Scientist: The target is the small subunit of ribulose bisphosphate carboxylase from Pseudomonadota, and the binder is a nanobody, numbered sequentially along its chain.

Target sequence: MLDIQDYPGPAPKRFEALSYLPQLSDDEIRKQIAYCAEQGWDCVIEHTEPENANTDYWYMWKLPLFGQRDVDAILAEAELCARQHPEHHVRISANDRYRQVTAFSLVVRRAA

Starting design: EVQLVESGGGLVQAGGSLRLSCVASGIPVGRYIMAWYRQPPGNERDWVATILLGGTRYADSVKGRFTVSRDNAKNTLYLQMNSLEPEDTATYYCWDNVYDIWGQGTLVTVSS

In silico complex, binder last:
């Protein structure tokens, strides 16, 4: 990958969003999630088969993380989802409770 | 259905400017991470710029010369390209993180 400082071969995979966005570091992903939490949006982890990825109807991983503002806690859930569903894409969606919409989505892992 | 359509490419002399557009349908431009890539003739596709919630990122080769922005009313992503150099000659594509889709591309040719 261009511009990713370390892209180790056999080391554990980084979130797949980084493989498409070589200048988007783990820190930048964290800033996006922090921004969502600061807006008062509720993050939820979602996952699905690659064949279903072009739809809005992904499976919910557990429940929305209502009121969660700890970025590490949110990413830990996304990582756990990715490990338990190695064949699925994983995204973090942030829902605006007031407007009743998904205000942001970020795919953090794409399955092979 | 989600679709991205680029336009605004053309022939321009070195030192000139162009503004590329990416019109999105089926997704709201303001809610997703989107990016511009380019493919120089005979070469691989290279990352150019990313628009995030609350920020932008640029490849070093275009930093200070290119600006990515969005217009939510027109559901359009823009790439303003200034101080163009012959090395900027490429087909330019826009990309969406959530749906992993690309437009058809728009050709930019920068002459000496």
């Amino acid at each position: 990958m261009l511009d990713i400082q370390d892209y180790p071969g056999p080391a554990p995979k980084r979130f797949e969003a980084l493989s498409y966005l070589p200048q988007l570091s783990d820190d930048e992903i964290r800033k996006q999630i922090a921004y969502c939490a600061e807006q008062g949006w509720d993050c939820v982890i979602e996952h699905t088969e690659p064949e279903n990825a072009n739809t809005d109807y992904w499976y919910m991983w557990k429940l929305p993380l209502f009121g969660q503002r700890d970025v590490d806690a949110i990413l830990a859930e996304a990582e756990l989802c990715a490990r338990q569903h190695p064949e699925h894409h994983v995204r973090i969606s942030a829902n605006d409770r007031y407007r009743q919409v998904t205000a942001f989505s970020l795919v953090v892992r794409r399955a092979a | 259905e989600v679709q991205l359509v680029e336009s605004g490419g053309g022939l321009v002399q070195a030192g000139g400017s162009l503004r590329l557009s990416c019109v999105a349908s089926g997704i709201p431009v303001g809610r997703y991470i989107m990016a511009w890539y380019r493919q120089p003739p005979g070469n691989e596709r290279d990352w150019v710029a990313t628009i995030l919630l609350g920020g932008t990122r640029y490849a070093d080769s275009v930093k200070g010369r290119f600006t990515v922005s969005r217009d939510n009313a027109k559901n359009t992503l823009y790439l303003q390209m200034n101080s163009l150099e012959p090395e900027d000659t490429a087909t330019y594509y826009c990309w969406d993180n959530v749906y992993d889709i690309w437009g058809q591309g728009t050709l930019v040719t920068v002459s000496s």

How does the nanobody sit?

Colleague: Every structure and binding outcome here is a computed prediction, with no experimental measurement behind it. CDR1 lies against the target's stretch from Thr102 to Leu106. In CDR2, Leu52 and Leu53 cover target residues including Leu24, Gln32 and Tyr35, while Arg57 forms a salt bridge with the target's Glu28. CDR3 reaches the target's Tyr20, Leu21 and Arg110, and framework residues meet the loop from Tyr20 to Gln23.

Scientist: What happens with Leu52 to Glu in CDR2 plus Asn97 to Ser in CDR3?

Colleague: That variant is predicted to bind worse, and its placement is uncertain. Leu52 rests on the target's Leu24, Glu28 and Gln32, where another acid could be repelled. Asn97 hydrogen-bonds to the backbone of target Val107, which serine may be too short to reach. Either mutation could be responsible.

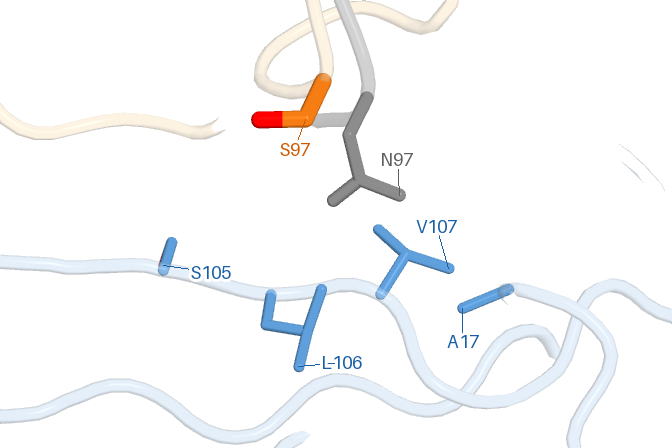
Asn97 to Ser, overlaid on the earlier pose near target Ser105, Leu106 and Val107, with the old side chain gray, the new one orange and target residues blue. Dashes in these pictures mark polar contacts in a single prediction; the text follows the consensus of the predictions, so the two can differ.

Scientist: And Arg31 to Lys, in CDR1?

Colleague: Predicted affinity is essentially unchanged. Despite a shifted pose, lysine keeps arginine's hydrogen bond to the backbone of target Thr102 and its contact with Ala103. Either long, positive side chain seems to serve, and the starting design remains the parent sequence.

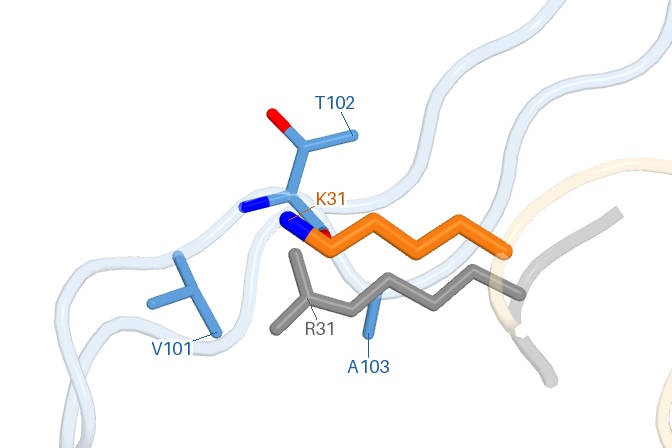
Arg31 to Lys beside target Val101, Thr102 and Ala103.

Scientist: What about Leu52 to Phe?

Colleague: It comes out about level in the prediction, so it is not kept. The binder shifts, and of leucine's three target partners the ring retains only Gln32. A larger hydrophobic residue appears tolerable here.

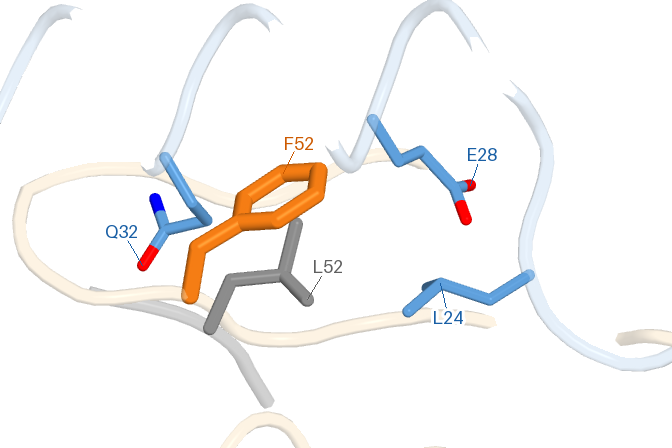
Leu52 to Phe with target Leu24, Glu28 and Gln32.

Scientist: Suppose Leu52 to Phe comes with Gly54 to Pro, also in CDR2.

Colleague: The modelled interaction gets stronger, and this becomes the parent sequence. Glycine only grazed the target's Tyr35, whereas proline lies against Lys31, Gln32 and Tyr35 on that helix, with a backbone hydrogen bond to Gln32. In the shifted pose, Phe52 meets target Pro22, Leu24 and Gln32, and binder Arg31 pairs with target Asp96. Since Phe52 alone was neutral, proline probably makes the difference, perhaps in cooperation with it.

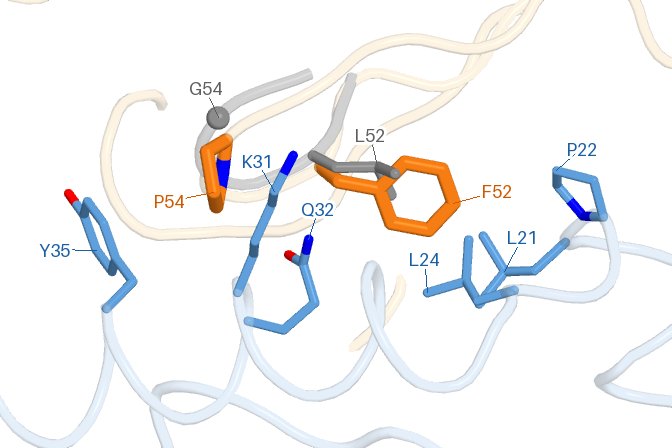
Leu52 to Phe and Gly54 to Pro near target Pro22, Leu24, Lys31, Gln32 and Tyr35, with the old binder overlaid on the new pose.

Scientist: How does Phe52 to Ser fare?

Colleague: Predicted affinity decreases sharply, and no reliable pose emerges. Small, polar serine presumably cannot replace the ring's cover over the target's Pro22 and Leu24.

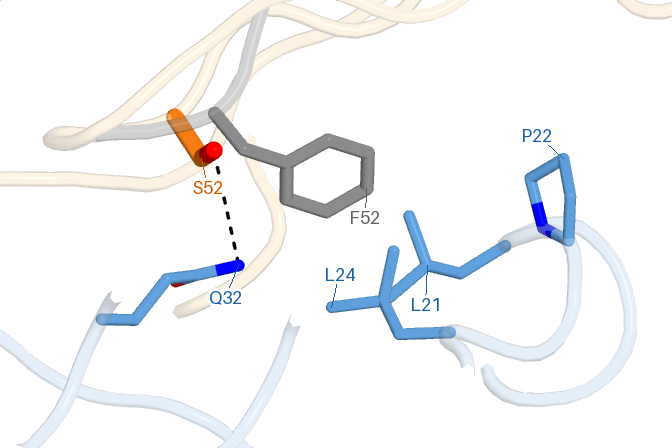
Phe52 to Ser by target Leu21, Pro22, Leu24 and Gln32.

Scientist: And Trp95 to Ile, at the base of CDR3?

Colleague: The predicted effect is negative, with the binding position left in doubt. Tryptophan lies against the target's Tyr20 and Leu21. Isoleucine is also hydrophobic, but probably lacks the reach and broad face to cover them.

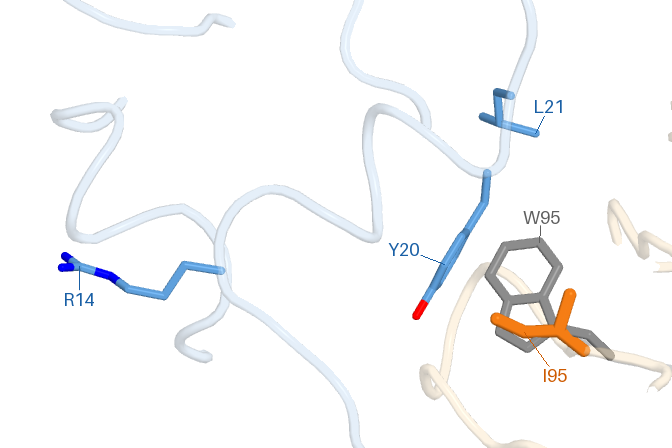
Trp95 to Ile near target Tyr20 and Leu21.

Scientist: What does Leu53 to Asn in CDR2 do alongside Val98 to Asp in CDR3?

Colleague: The pair falls far behind in the prediction and has no dependable pose. In the parent sequence, Leu53 contacts the target's Tyr35 and Phe104, and Val98 contacts Thr102 and Phe104. Putting polar groups against those aromatic rings could be costly at either position.

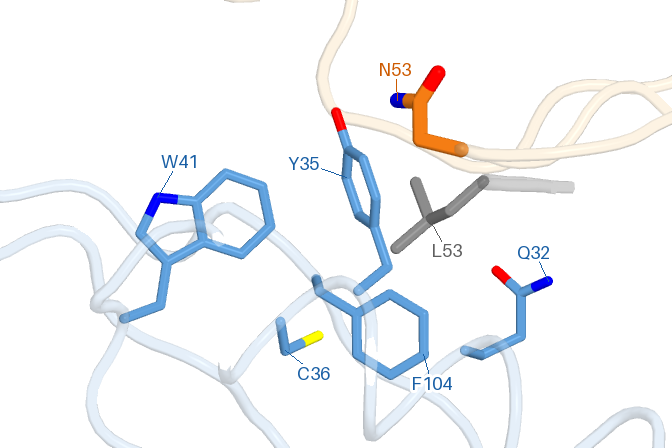
Leu53 to Asn among target Gln32, Tyr35, Trp41 and Phe104.

Scientist: What about Val98 to Ser by itself?

Colleague: It is predicted to bind much worse, again without a trustworthy placement. Valine offers a nonpolar surface to the target's Thr102 and Phe104. Even an uncharged hydroxyl seems unwelcome there, perhaps because it sheds water without finding a partner.

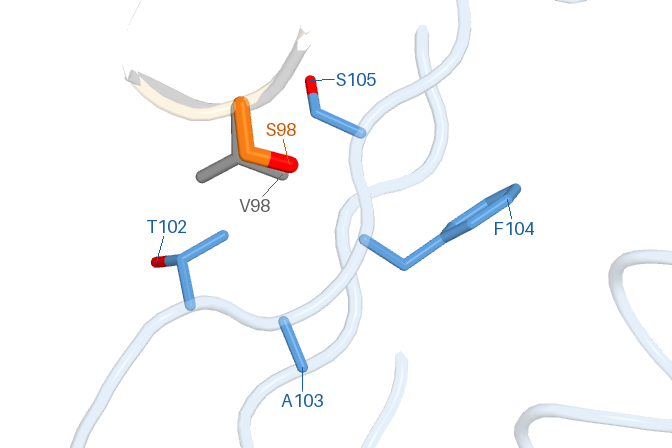
Val98 to Ser, overlaid on the earlier pose beside target Thr102, Ala103 and Phe104.

Scientist: Take Thr50 to Leu with Arg57 to Tyr, both in CDR2.

Colleague: The modelled interaction gets much weaker, and the pose is unresolved. Thr50 only brushes the target's Leu21 and Pro22, so leucine might crowd them. Tyrosine cannot reproduce Arg57's salt bridge to target Glu28. The two effects cannot be separated here.

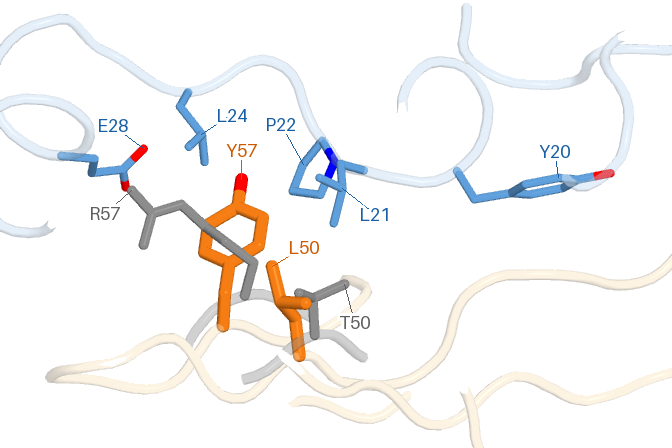
Arg57 to Tyr and Thr50 to Leu around target Leu21, Pro22 and Glu28.

Scientist: And Gly30 to Ser with Ile33 to Leu, in CDR1?

Colleague: The predicted effect is about neutral, so the parent sequence stays, although the variant docks differently. Position 30 goes from skimming the target's Tyr35 to having no consistent partner. Position 33 trades target Phe104 for Leu24 and Leu106, plausibly exchanging one hydrophobic contact for another.

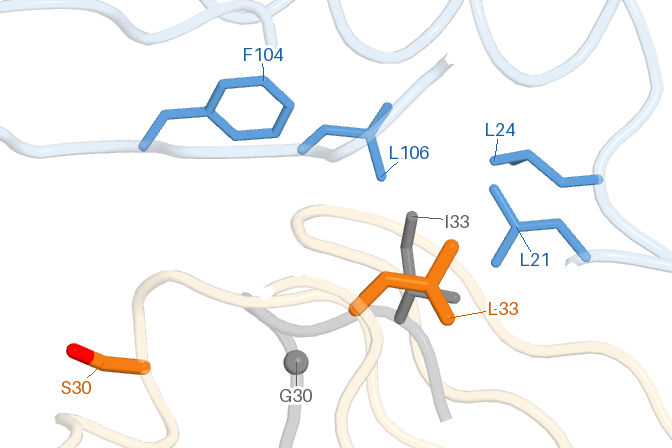
Ile33 to Leu and Gly30 to Ser, with target Leu24, Phe104 and Leu106.

Scientist: How about Tyr32 to Ser in CDR1 plus Leu53 to Trp?

Colleague: Predicted affinity decreases steeply, and the docking is uncertain. Tyr32 hydrogen-bonds to the backbone of target Thr102 and touches Ala103, both probably beyond serine's reach. Tryptophan may also be too bulky for Leu53's place beside target Tyr35 and Phe104.

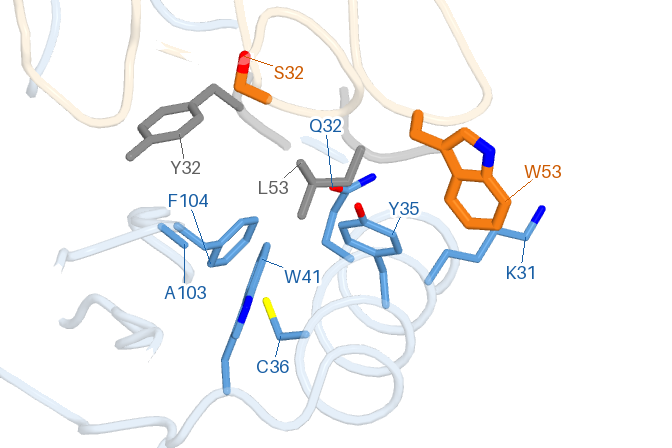
Leu53 to Trp and Tyr32 to Ser near target Tyr35, Trp41, Ala103 and Phe104.

Scientist: What does Arg57 to Lys do?

Colleague: This variant is predicted to bind better and becomes the parent sequence. Lysine preserves the salt bridge to the target's Glu28 and the contact with Pro22, and adds Leu24 as the pose adjusts. Its slimmer chain may fit that nonpolar surface more closely while still delivering the charge.

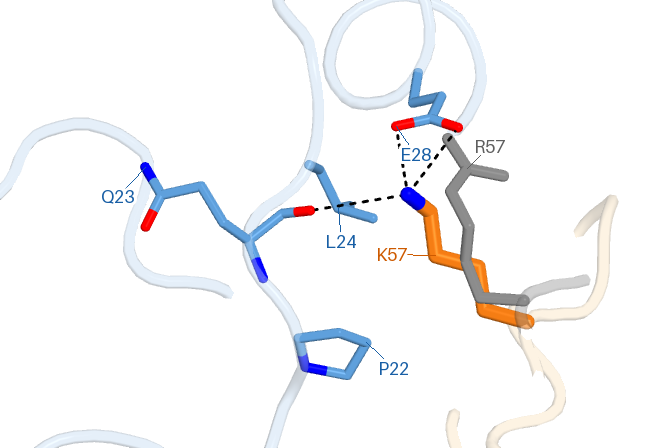
Arg57 to Lys with target Pro22, Leu24 and Glu28.

Scientist: And Pro54 to Val?

Colleague: It comes out ahead in the prediction and is carried forward. Valine still lies against the target's Lys31 and Tyr35 and keeps the backbone hydrogen bond to Gln32, though it no longer packs against that residue. The binder shifts, bringing Thr50 onto target Pro22 but breaking Tyr32's bond to target Thr102. Removing proline's backbone constraint may help, but the contacts give no clear explanation.

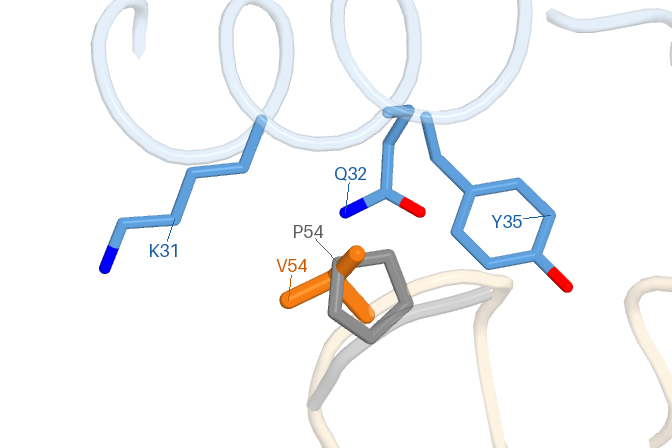
Pro54 to Val against target Lys31, Gln32 and Tyr35.

Scientist: What about Phe52 to Leu together with Val98 to Ala?

Colleague: Predicted affinity increases, making this the parent sequence. Position 52 moves from the target's Leu21, Pro22 and Leu24 to Leu24 and Gln32. Position 98 leaves target Thr102 and Phe104 for Val101. Binder Tyr32 gains a hydrogen bond to target Asp96, and both it and binder Pro28 meet target Arg99. Smaller side chains that remain nonpolar may allow this reseating, but neither mutation can be credited alone.

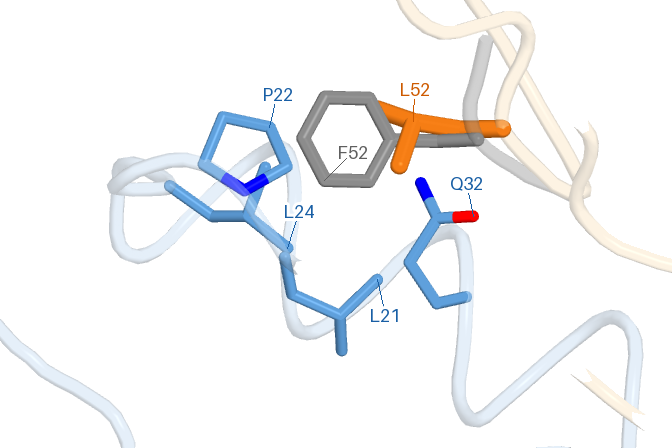
Phe52 to Leu beside target Leu21, Pro22, Leu24 and Gln32.

Scientist: How does Val54 to Ile compare?

Colleague: The predicted effect is strongly negative. Isoleucine has the same target partners as valine, Lys31, Gln32 and Tyr35. Elsewhere, a few contacts form, while Tyr32 loses target Arg99 and Ala98 loses target Val101. The extra carbon may be awkward to accommodate, though the contacts do not account for so large a drop.

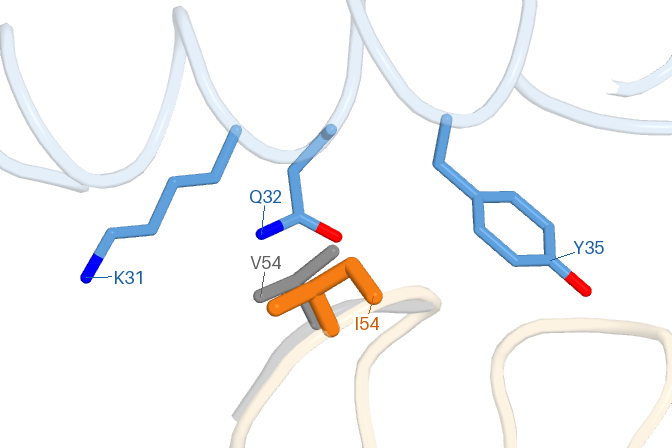
Val54 to Ile by target Lys31, Gln32 and Tyr35.

Scientist: And Tyr32 to Gly combined with Val54 to Ile?

Colleague: That is predicted to bind worse than the parent sequence. Ile54 again keeps its partners. Glycine gives up tyrosine's contacts with target Trp41, Asp96, Arg99 and Val101, and the shifted binder loses Arg31's salt bridge. Yet the drop is smaller than with Ile54 alone, so this does not show that Tyr32 is essential.

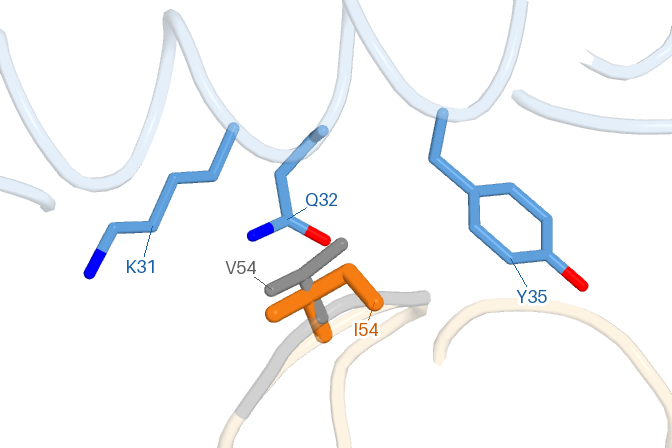
Val54 to Ile in the double variant, with target Lys31, Gln32 and Tyr35.

Scientist: What happens with Leu52 to Ile plus Lys57 to Ile?

Colleague: The variant lands far behind in the prediction. Ile52 keeps the target's Gln32 but loses Leu24. Ile57 retains only target Pro22, giving up Leu24, the Glu28 salt bridge and a hydrogen bond to the backbone of Gln23. Losing the charge is a plausible cause, although altered branching at position 52 could contribute.

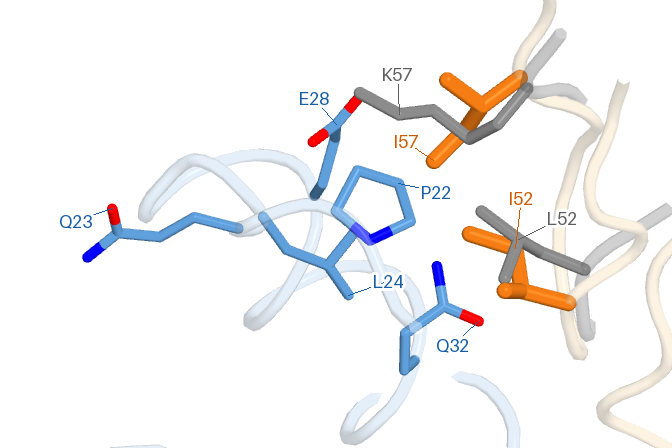
Lys57 to Ile and Leu52 to Ile near target Pro22, Leu24, Glu28 and Gln32.

Scientist: And Pro28 to Arg in CDR1 with Thr50 to Leu?

Colleague: The modelled interaction gets far weaker. Where proline rested against the target's Arg99, arginine brings a like charge that probably repels it. Leu50 adds target Leu21 to the existing Pro22 contact, but the pose shifts and Tyr32 loses target Trp41, Asp96 and Arg99. Both variants containing Leu50 fare badly, though neither isolates it.

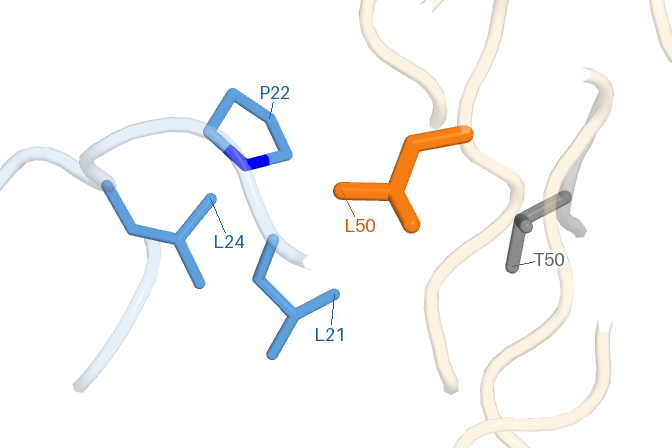
Thr50 to Leu beside target Leu21, Pro22 and Leu24.

Scientist: Which design is best overall?

Colleague: The one carrying Gly54 to Val, Arg57 to Lys and Val98 to Ala, with leucine restored at position 52. It is predicted to bind far better than the starting design, with a confidently modelled interface.

Final design: EVQLVESGGGLVQAGGSLRLSCVASGIPVGRYIMAWYRQPPGNERDWVATILLVGTKYADSVKGRFTVSRDNAKNTLYLQMNSLEPEDTATYYCWDNAYDIWGQGTLVTVSS

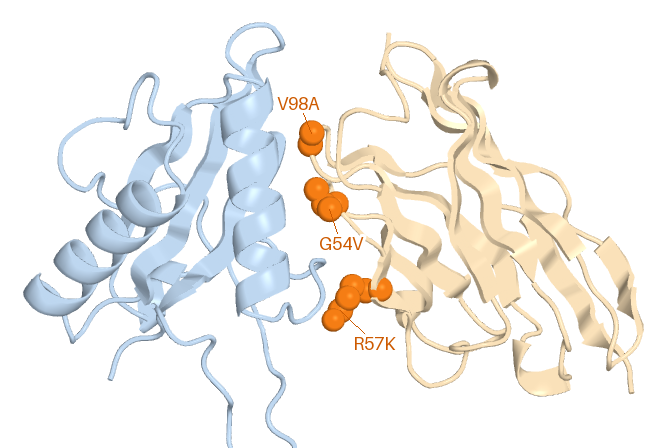
The final complex, with the target pale blue, the binder pale orange and side chains that differ from the start as orange spheres.

Scientist: So what does this target want from a binder?

Colleague: The predictions favor a nonpolar CDR2 surface with carefully matched sizes: leucine or phenylalanine at 52 over the target's Leu24 and Gln32, leucine at 53 against Tyr35 and Phe104, and valine at 54 against Lys31 and Tyr35. Beside these, they favor lysine at 57 to pair with target Glu28. In CDR3, they favor tryptophan at 95 against target Tyr20 and a small nonpolar residue at 98. Binder Arg31 and Tyr32 complete the modelled interface around target Trp41 and Asp96.

They disfavor serine at 52 or 98 and isoleucine at 54 or 95. Paired mutations suggest, less firmly, avoiding an acid at 52 or 98, a polar or very bulky residue at 53, leucine at 50, an uncharged residue at 57, and a positive charge at 28 facing the target's Arg99.